Designing a nanobody against an MmcQ/YjbR family protein

The target is an MmcQ/YjbR family DNA-binding protein from Paracoccaceae: MTRAEVNALCAAHPGAAVSEPFGEGHEVWKVGGKIFAIVGASTGAVSVKTEAIETAELLIEAGVATRAPYLHRSWVALPLHADPDELRHRIEASYRLIRASLPRRVQADLPPL

The starting binder is a nanobody of 118 residues: QVKLEESGGGLVQAGGSLRLSCAASGRTFSIQITGWFRQTPGKERELVAAIWSDDGSTHYADSVKGRFTISRDNAKSTVYLQMNSLKPEDTAVYYCAAYGYLRSGLYWGPGTQVTVSS

The two are predicted to dock like this:
Amino acid sequence: MTRAEVNALCAAHPGAAVSEPFGEGHEVWKVGGKIFAIVGASTGAVSVKTEAIETAELLIEAGVATRAPYLHRSWVALPLHADPDELRHRIEASYRLIRASLPRRVQADLPPL
Amino acid sequence: QVKLEESGGGLVQAGGSLRLSCAASGRTFSIQITGWFRQTPGKERELVAAIWSDDGSTHYADSVKGRFTISRDNAKSTVYLQMNSLKPEDTAVYYCAAYGYLRSGLYWGPGTQVTVSS
């Protein structure tokens, strides 16, 4: 997928908001104030949270993803040229994990899933 | 949904061999990657070996390279872990795990105990 397509995919999630806190070339996507995806122009990858360190380890070892730099070990970076179905799947999974981690009142104020 | 069940664990002397099996049932066509993890008490689970369903590519942890072999039998929807030259430090609960299109996380088996005595 192109960077523009991946950003559009992130934007389609209810309550998703974007910023560029590190300047141009990195889109940081948040829901309820917490990051669920980081799109890096220079890396050609999207960083997303997985359910567990074990999920991340399996994806990295199998060559699907790489270690997401500077993030917890449960995060992975998928190249933008990865299978589009896998990209959509991992972005959606990260969004749901982060949304579910928010305080109940914050979740209630978000657009419905 | 996918169900996984391990078998083949047990007690073995150091230097011995065991073969673990992971039988998958349900929507097994959705499995992309199957892996073996192990866990000792008080430690995190660690990935031991993984195999791709499509081309059979394999990956191994450095601690088991040359001693363990992961393989599959697609007709039986079963993945195997052949463990040779076993050491006491290989003692752990071994878990089969599967990754695929239908779930964001891993499907897990209940685990099988492997005990290597000196």
């Amino acid at each position: 997928m192109t960077r523009a397509e991946v950003n559009a995919l992130c934007a389609a999630h209810p309550g998703a908001a974007v910023s560029e806190p590190f300047g141009e070339g990195h889109e940081v996507w948040k829901v309820g104030g917490k990051i669920f995806a980081i799109v890096g122009a220079s890396t050609g990858a999207v960083s997303v949270k997985t359910e567990a360190i074990e999920t991340a380890e399996l994806l990295i070892e199998a060559g699907v993803a790489t270690r997401a730099p500077y993030l917890h070990r449960s995060w992975v970076a998928l190249p933008l040229h990865a299978d589009p179905d896998e990209l959509r799947h991992r972005i959606e999974a990260s969004y749901r994990l982060i949304r579910a981690s928010l305080p109940r009142r914050v979740q209630a104020d978000l657009p419905p899933l | 949904q996918v169900k996984l069940e391990e078998s083949g664990g047990g007690l073995v002397q150091a230097g011995g061999s065991l073969r673990l099996s992971c039988a998958a049932s349900g929507r097994t066509f959705s499995i992309q990657i199957t892996g073996w993890f192990r866990q000792t008490p008080g430690k995190e689970r660690e990935l031991v070996a993984a195999i791709w369903s499509d081309d059979g590519s394999t990956h191994y942890a450095d601690s088991v390279k040359g001693r363990f072999t992961i393989s599959r039998d697609n007709a039986k929807s079963t993945v195997y872990l052949q463990m040779n030259s076993l050491k006491p430090e290989d003692t752990a609960v071994y878990y089969c795990a599967a990754y695929g299109y239908l779930r964001s996380g891993l499907y897990w088996g209940p685990g099988t105990q492997v005990t290597v005595s000196s």

The site to study is a mostly helical part of the target. One stretch carries Glu54, Thr55, Glu57, Leu58, Leu59, Glu61 and Ala62, and another carries Asp85, Glu86, His89, Arg90 and Ala93. Target loops contribute Glu51, Val64, Arg73 and Asp83. Residues are numbered sequentially along each chain, without an antibody numbering scheme, and CDR1, CDR2 and CDR3 are the nanobody's variable loops.

All structures and changes in binding described here are computed predictions, not laboratory observations. Each variant makes one or more swaps in the binder and is compared with the working design, meaning the best so far. At first this is the starting nanobody, which the model cannot place on the target with confidence.

What happens when S104G removes the small polar side chain of Ser104 in CDR3? This serine has no established partner on the target.

Prediction: The swap is predicted to be damaging. The variant has no reliable placement either, so contacts cannot explain the result.

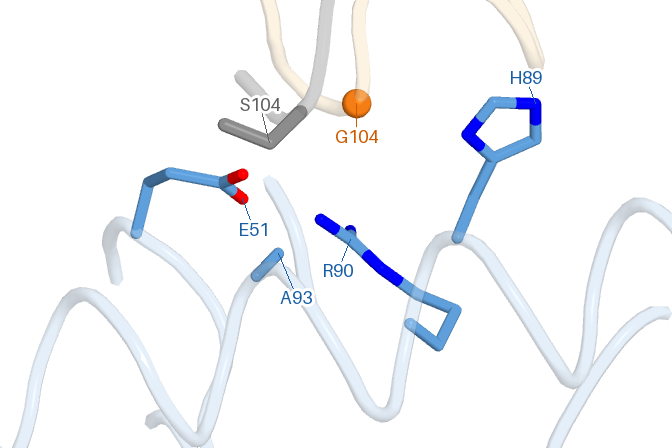
The S104G swap with target Glu51, His89, Arg90 and Ala93; in close-ups the old side chain is gray, the new one orange and the target's residues blue. The close-ups each come from a single predicted structure, whose polar contacts are dashed; the description keeps to bonds found in a majority of the models.

How does Y99R fare, exchanging an aromatic CDR3 residue of unknown contacts for a positively charged one?

Prediction: It underperforms the working design in silico, and its position remains uncertain. Although the site is rich in acidic residues, a positive charge here is evidently not enough to locate the nanobody.

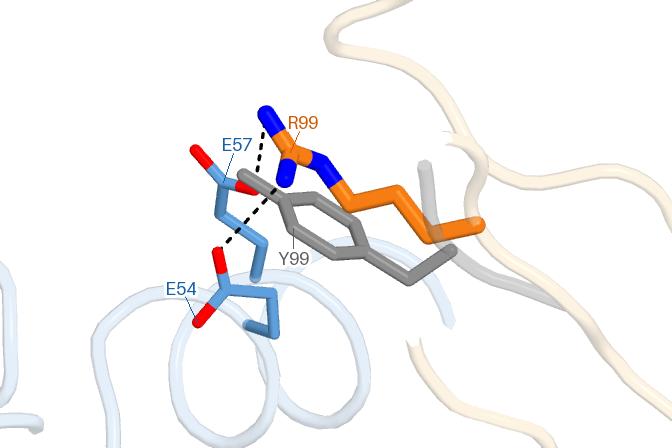
Y99R with target Glu54 and Glu57, the old binder superimposed on the new pose.

What if Y99W and L106Y together put larger aromatic side chains in place of Tyr99 and Leu106 in CDR3?

Prediction: The pair is expected to be damaging. No dependable interface emerges, and the effects of the two swaps cannot be separated.

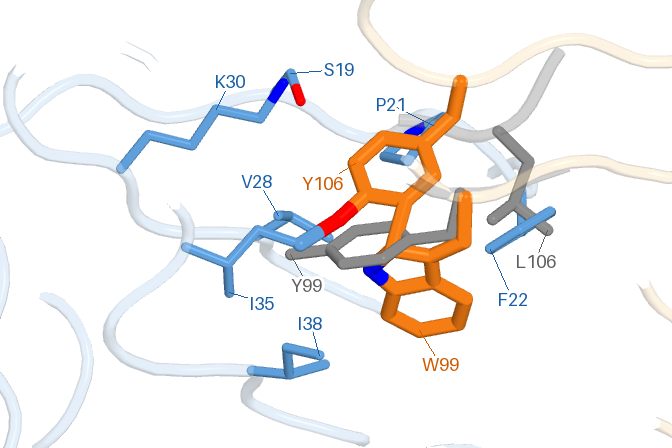
Y99W and L106Y with target residues including Pro21, Phe22, Val28 and Ile35, the old binder laid over the new pose.

What follows from pairing I33E in CDR1 with Y101V in CDR3? The first makes a hydrophobic position acidic, while the second trades a ring for a short branched side chain.

Prediction: In silico, this variant underperforms. With neither design firmly placed, there is no structural basis for blaming either swap.

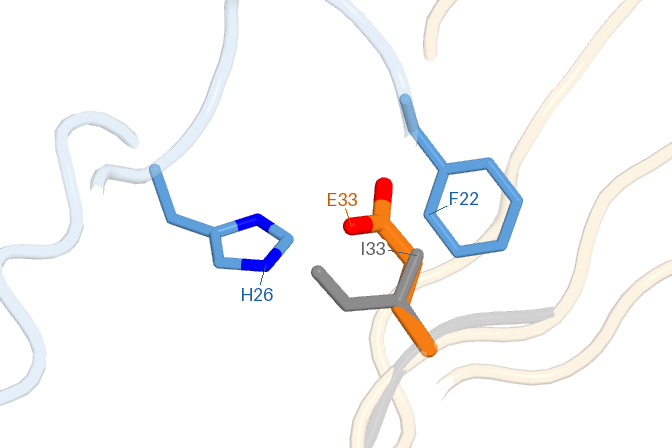
I33E with target Phe22 and His26, the old binder superimposed on the new pose.

How does CDR3 respond to G105T, which gives the flexible Gly105 position a branched polar side chain?

Prediction: The computed effect is damaging. Threonine allows fewer backbone shapes than glycine, but the complex is too uncertain to show whether that matters here.

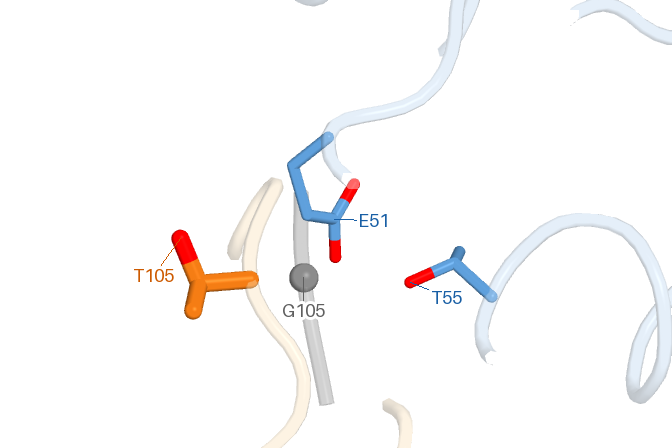
G105T with target Glu51 and Thr55.

What comes of H59Y with Y99H, so that the binder's His59 in CDR2 and Tyr99 in CDR3 trade residue types?

Prediction: The working design outperforms this combination in silico. The variant's placement is again doubtful, leaving the cause open.

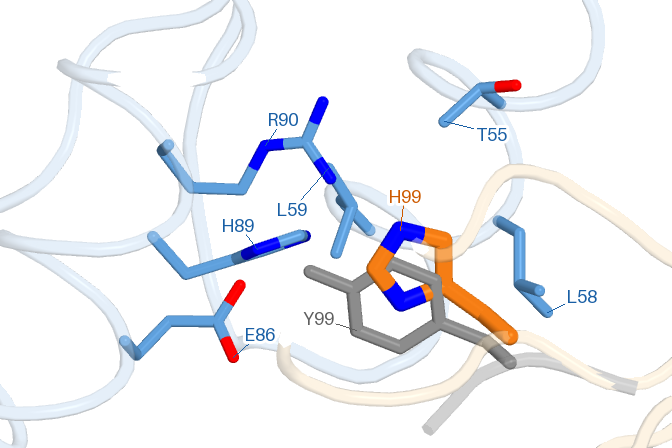
Y99H with target Thr55, Leu58, Leu59, Glu86, His89 and Arg90.

What do Y99N and S104T do together? A small amide replaces the ring of Tyr99, and Ser104 gains a methyl group.

Prediction: These swaps are predicted to be damaging, with no trustworthy contacts to say why.

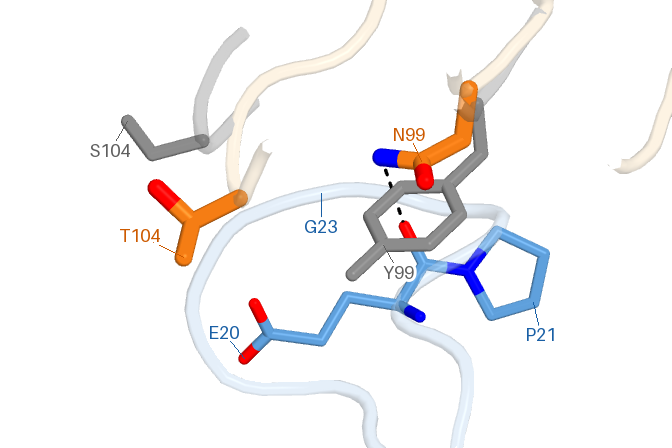
Y99N and S104T with target Glu20, Pro21 and Gly23, the old binder laid over the new pose.

What is the effect of Y99F, which keeps the ring of Tyr99 and removes only its hydroxyl?

Prediction: It underperforms in silico, so the starting sequence remains the working design. The hydroxyl may be useful, since every replacement tried at this position lacks it, but the variant has no settled interface to confirm that.

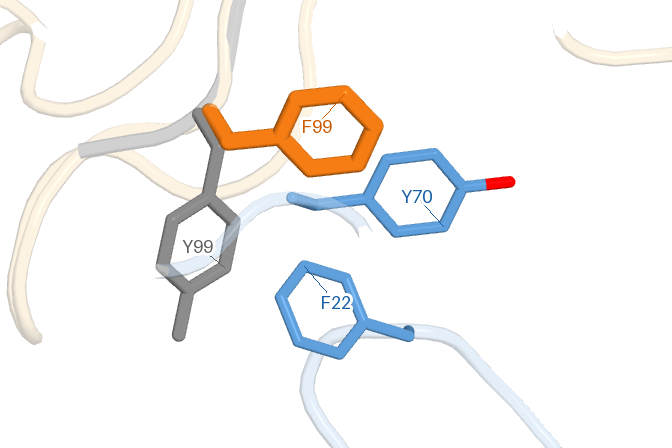
Y99F with target Phe22 and Tyr70, the old binder superimposed on the new pose.

What happens when W52I replaces the bulky Trp52 of CDR2 with a smaller aliphatic residue? The tryptophan has no established target contact.

Prediction: The swap is predicted to be strongly advantageous and enters the working design. The nanobody now takes a defined position, with Ile52 resting against target Ala62. Alanine offers only a methyl group, so a compact hydrophobic partner may allow a close approach that the broad tryptophan ring hinders.

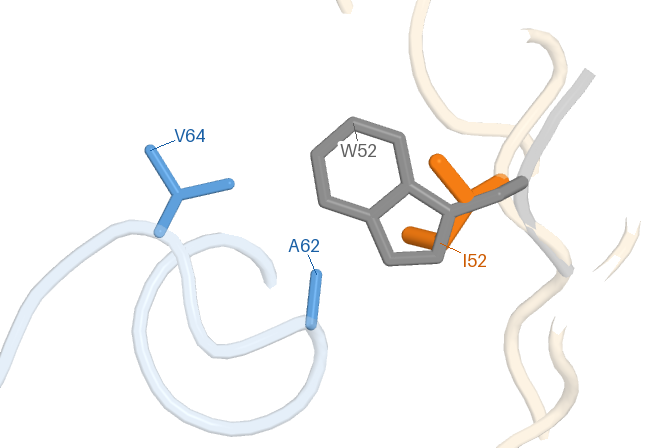
W52I with target Ala62 and Val64.

How do A50L and S104V fare together? In CDR2, Ala50 only grazes target Leu58, while in CDR3, Ser104 makes a backbone hydrogen bond to target Arg90.

Prediction: This variant outperforms the working design by a wide margin in silico, and both swaps are carried forward. Leu50 lies against target Leu58, Glu61 and Ala62. Val104 keeps the backbone bond and adds contact with target Ala93 and Leu97.

The nanobody's framework also engages, with Phe37 meeting target Leu58 and Leu47 meeting target Glu57. Binder His59 shifts its hydrogen bond from the backbone of target Glu61 to the side chain. Leucine plausibly fills space that alanine leaves empty, though this variant alone cannot divide the credit between the swaps.

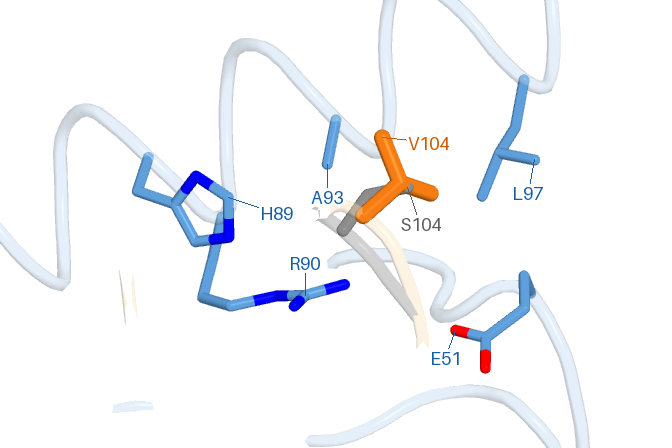
S104V with target Glu51, His89, Arg90, Ala93 and Leu97.

What if Y101F is combined with G105A? Binder Tyr101 rests on target Glu86, and binder Gly105 lightly brushes target Glu51 and Thr55.

Prediction: The combination is expected to be damaging and is set aside. Phe101 contacts target His89 and makes a backbone hydrogen bond to it, Ala105 meets target Glu51, and Val104 gains packing against target His89 and Arg90. However, binder Arg103 loses its backbone bond to His89, and binder Leu106 leaves target Leu58. Those losses may outweigh the additions, and either swap could be responsible.

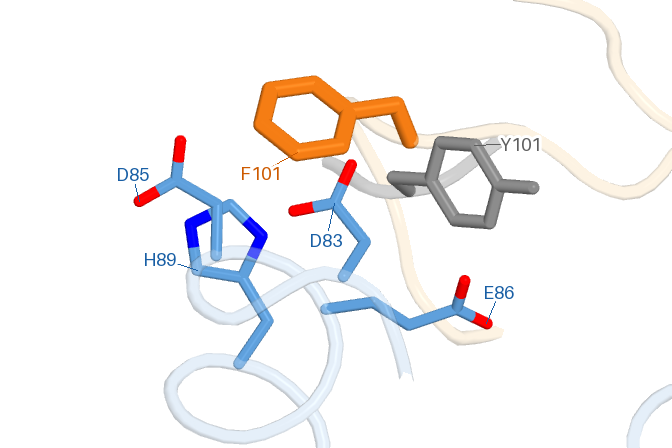
Y101F with target Asp83, Asp85, Glu86 and His89.

What does G100A do by adding a methyl group to Gly100, a CDR3 residue in only marginal contact with target His89?

Prediction: It is predicted to be advantageous, and the working design takes it on. Ala100 has no consistent contact with the target, but its neighbours adjust. Tyr99 trades packing against target Glu86 for packing against Arg90, Tyr101 gains a hydrogen bond to target Asp85, and Leu102 settles against that same aspartate. The benefit seems indirect, perhaps because alanine restricts the loop to a shape that suits the helix.

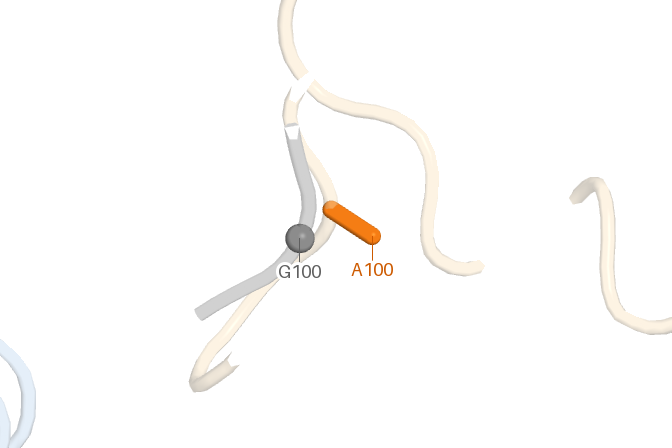
G100A, with no target residue near enough to be drawn.

How does L102M, a change to a more flexible hydrophobic side chain, affect the design? Binder Leu102 lies against target Asp85, Glu86 and His89, with backbone hydrogen bonds to Glu86 and His89.

Prediction: The swap is predicted to be tolerated, with no clear gain, so leucine stays. Met102 loses the packing against Glu86 but keeps the other contacts, including the backbone bonds. Those bonds may matter more than the exact shape of the side chain.

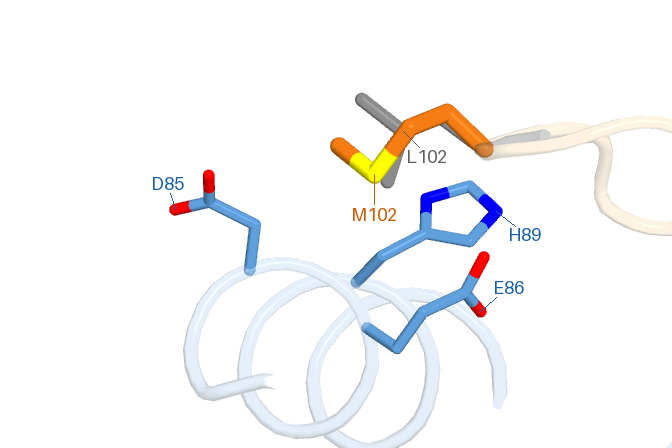
L102M with target Asp85, Glu86 and His89.

What results from enlarging two CDR3 residues with Y101W and L106F? Tyr101 hydrogen-bonds to target Asp85 and rests on Glu86, while Leu106 sits against target Glu54, Thr55 and Leu58.

Prediction: This variant underperforms severely in silico. Trp101 touches Asp85 without the hydrogen bond, and Phe106 keeps the same partners as leucine. Elsewhere, binder Leu47 parts from target Leu58, and binder Leu102 loses its packing on Glu86 and its backbone bond to target His89. The added bulk may push neighbouring residues out of position, although neither swap is tested alone.

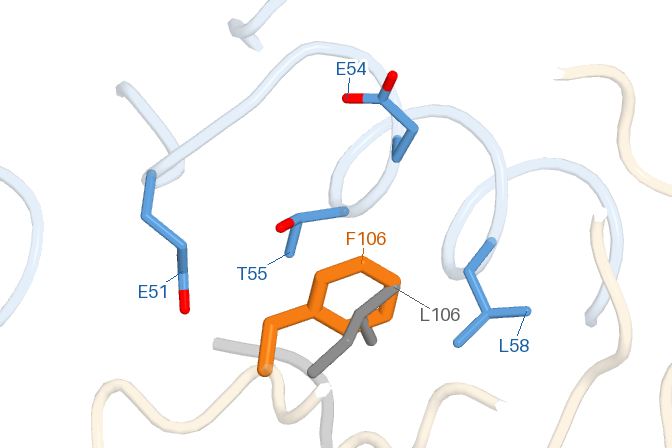
L106F with target Glu51, Glu54, Thr55 and Leu58.

What happens when I33Q puts a polar amide into CDR1, where Ile33 contacts target Leu58 and Ala62?

Prediction: The modelled effect is strongly damaging. Gln33 still reaches Ala62 but loses Leu58, and binder Leu47 comes away from target Glu57. A likely reason is that glutamine covers this hydrophobic patch poorly while bringing in a group that is costly to remove from water.

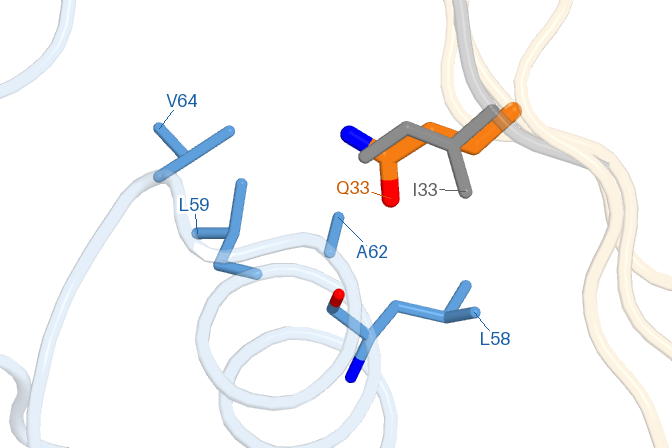
I33Q with target Leu58, Leu59, Ala62 and Val64.

How does Y101R fare, placing a positive charge where binder Tyr101 hydrogen-bonds to target Asp85 and leans on Glu86?

Prediction: Arginine is tolerated in silico, coming out about level, and is not adopted. Arg101 forms salt bridges with target Asp83 and Asp85 in place of the tyrosine's contacts. The charges are complementary, but the cost of shedding water and ordering a long side chain may cancel the benefit.

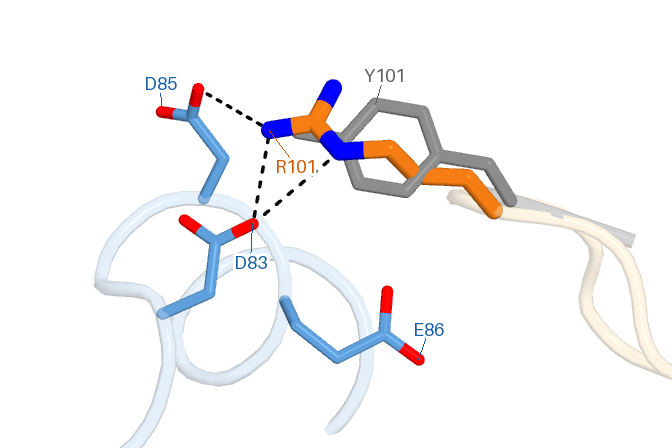
Y101R with target Asp83, Asp85 and Glu86.

What is the effect of L50I, which moves the branch point of a side chain lying against target Leu58, Glu61 and Ala62?

Prediction: Predicted binding is essentially unchanged, and Leu50 is retained. Ile50 touches the same target residues. Binder Tyr101 gains a hydrogen bond to target Asp83, while binder Leu47 loses target Glu57 and Leu58, and binder Glu44 comes near the like charge of target Glu57. Either aliphatic residue appears able to fill this space, with the surrounding changes perhaps balancing out.

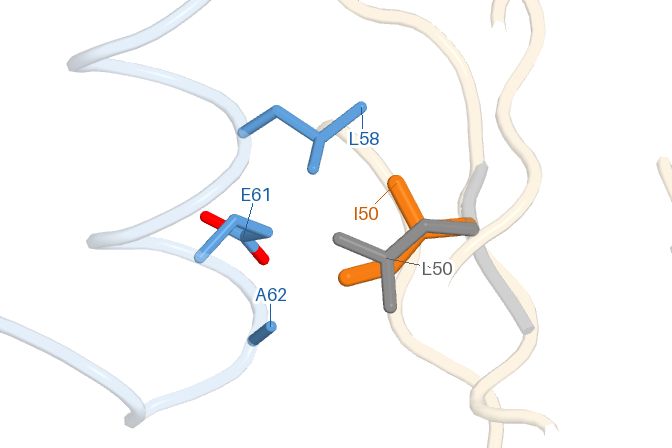
L50I with target Leu58, Glu61 and Ala62.

What if V104S restores the original serine? In the working design, Val104 touches target Ala93 and makes a backbone hydrogen bond to target Arg90.

Prediction: The reversal is predicted to be tolerated but offers no clear advantage, so valine remains. Ser104 gives up Ala93, contacts target Glu51 and makes backbone bonds to both His89 and Arg90 on the target. Since valine is dispensable in this setting, A50L probably supplies most of the large gain from the earlier pairing of A50L and S104V.

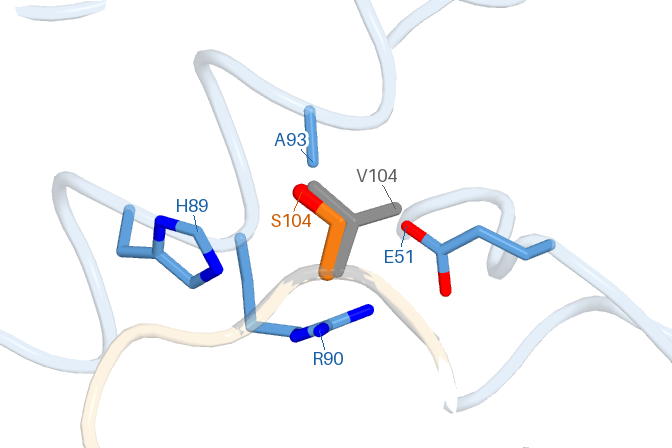
V104S with target Glu51, His89, Arg90 and Ala93.

What does I33F do by offering an aromatic ring where binder Ile33 meets target Leu58 and Ala62?

Prediction: It underperforms the working design in silico. Phe33 keeps Ala62 and reaches target Val64 but loses Leu58, and binder Tyr101 switches its hydrogen bond from target Asp85 to Asp83. Both glutamine and phenylalanine give up Leu58, which suggests that this position needs a suitable shape as well as hydrophobic character.

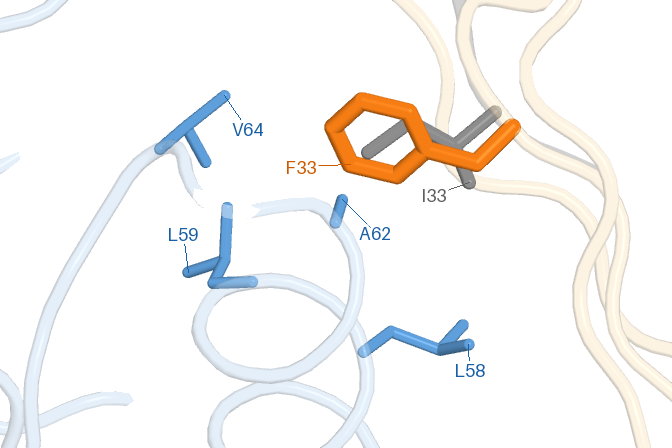
I33F with target Leu58, Leu59, Ala62 and Val64.

The best design overall carries A50L, W52I, G100A and S104V. It far outperforms the starting nanobody in silico, and its interface is predicted with confidence.

Its sequence is: QVKLEESGGGLVQAGGSLRLSCAASGRTFSIQITGWFRQTPGKERELVALIISDDGSTHYADSVKGRFTISRDNAKSTVYLQMNSLKPEDTAVYYCAAYAYLRVGLYWGPGTQVTVSS

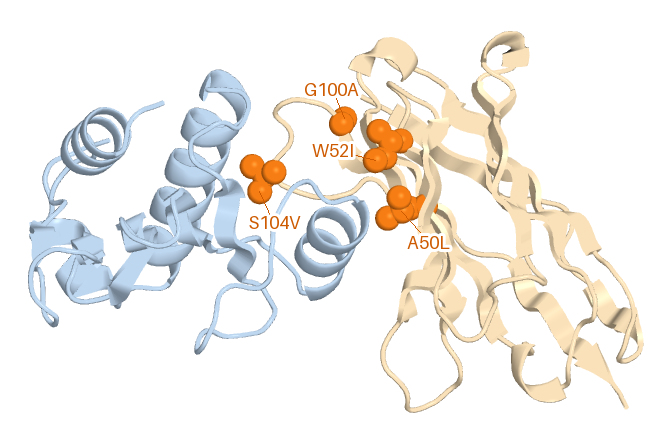
The whole final complex, with the target in pale blue, the binder in pale orange and the side chains that differ from the start as orange spheres.

Against this target, the predictions favor medium-sized aliphatic side chains over the patch formed by its Leu58 and Ala62. In the binder, that means isoleucine at 33 and 52, and leucine or isoleucine at 50. Binder Leu106 and the framework residues Phe37, Arg45, Leu47 and Trp108 extend the contact along the same helix toward target Glu54. Binder His59 rests on target Glu61, and binder Glu44 forms a salt bridge with target Arg73. The framework positions are never varied, so their preferences remain untested.

On the other helical stretch, the predictions favor a CDR3 whose backbone at 102 to 104 can hydrogen-bond to target Glu86, His89 and Arg90, with alanine at 100 apparently supporting that shape. Tyrosine is the preferred residue at binder position 99, where it lies against target Leu59 and Arg90 and hydrogen-bonds to Glu86 and Arg90, although its alternatives are tried only in designs of uncertain placement. The binder has more freedom at 101 (tyrosine or arginine), 102 (leucine or methionine) and 104 (valine or serine).

The predictions disfavor tryptophan at binder position 52, a polar or aromatic residue at 33, and larger rings at 101 and 106 together. They give no clear reward for new salt bridges from position 101. What they favor most is close hydrophobic cover of target Leu58 and Ala62, with the CDR3 backbone bonds left intact.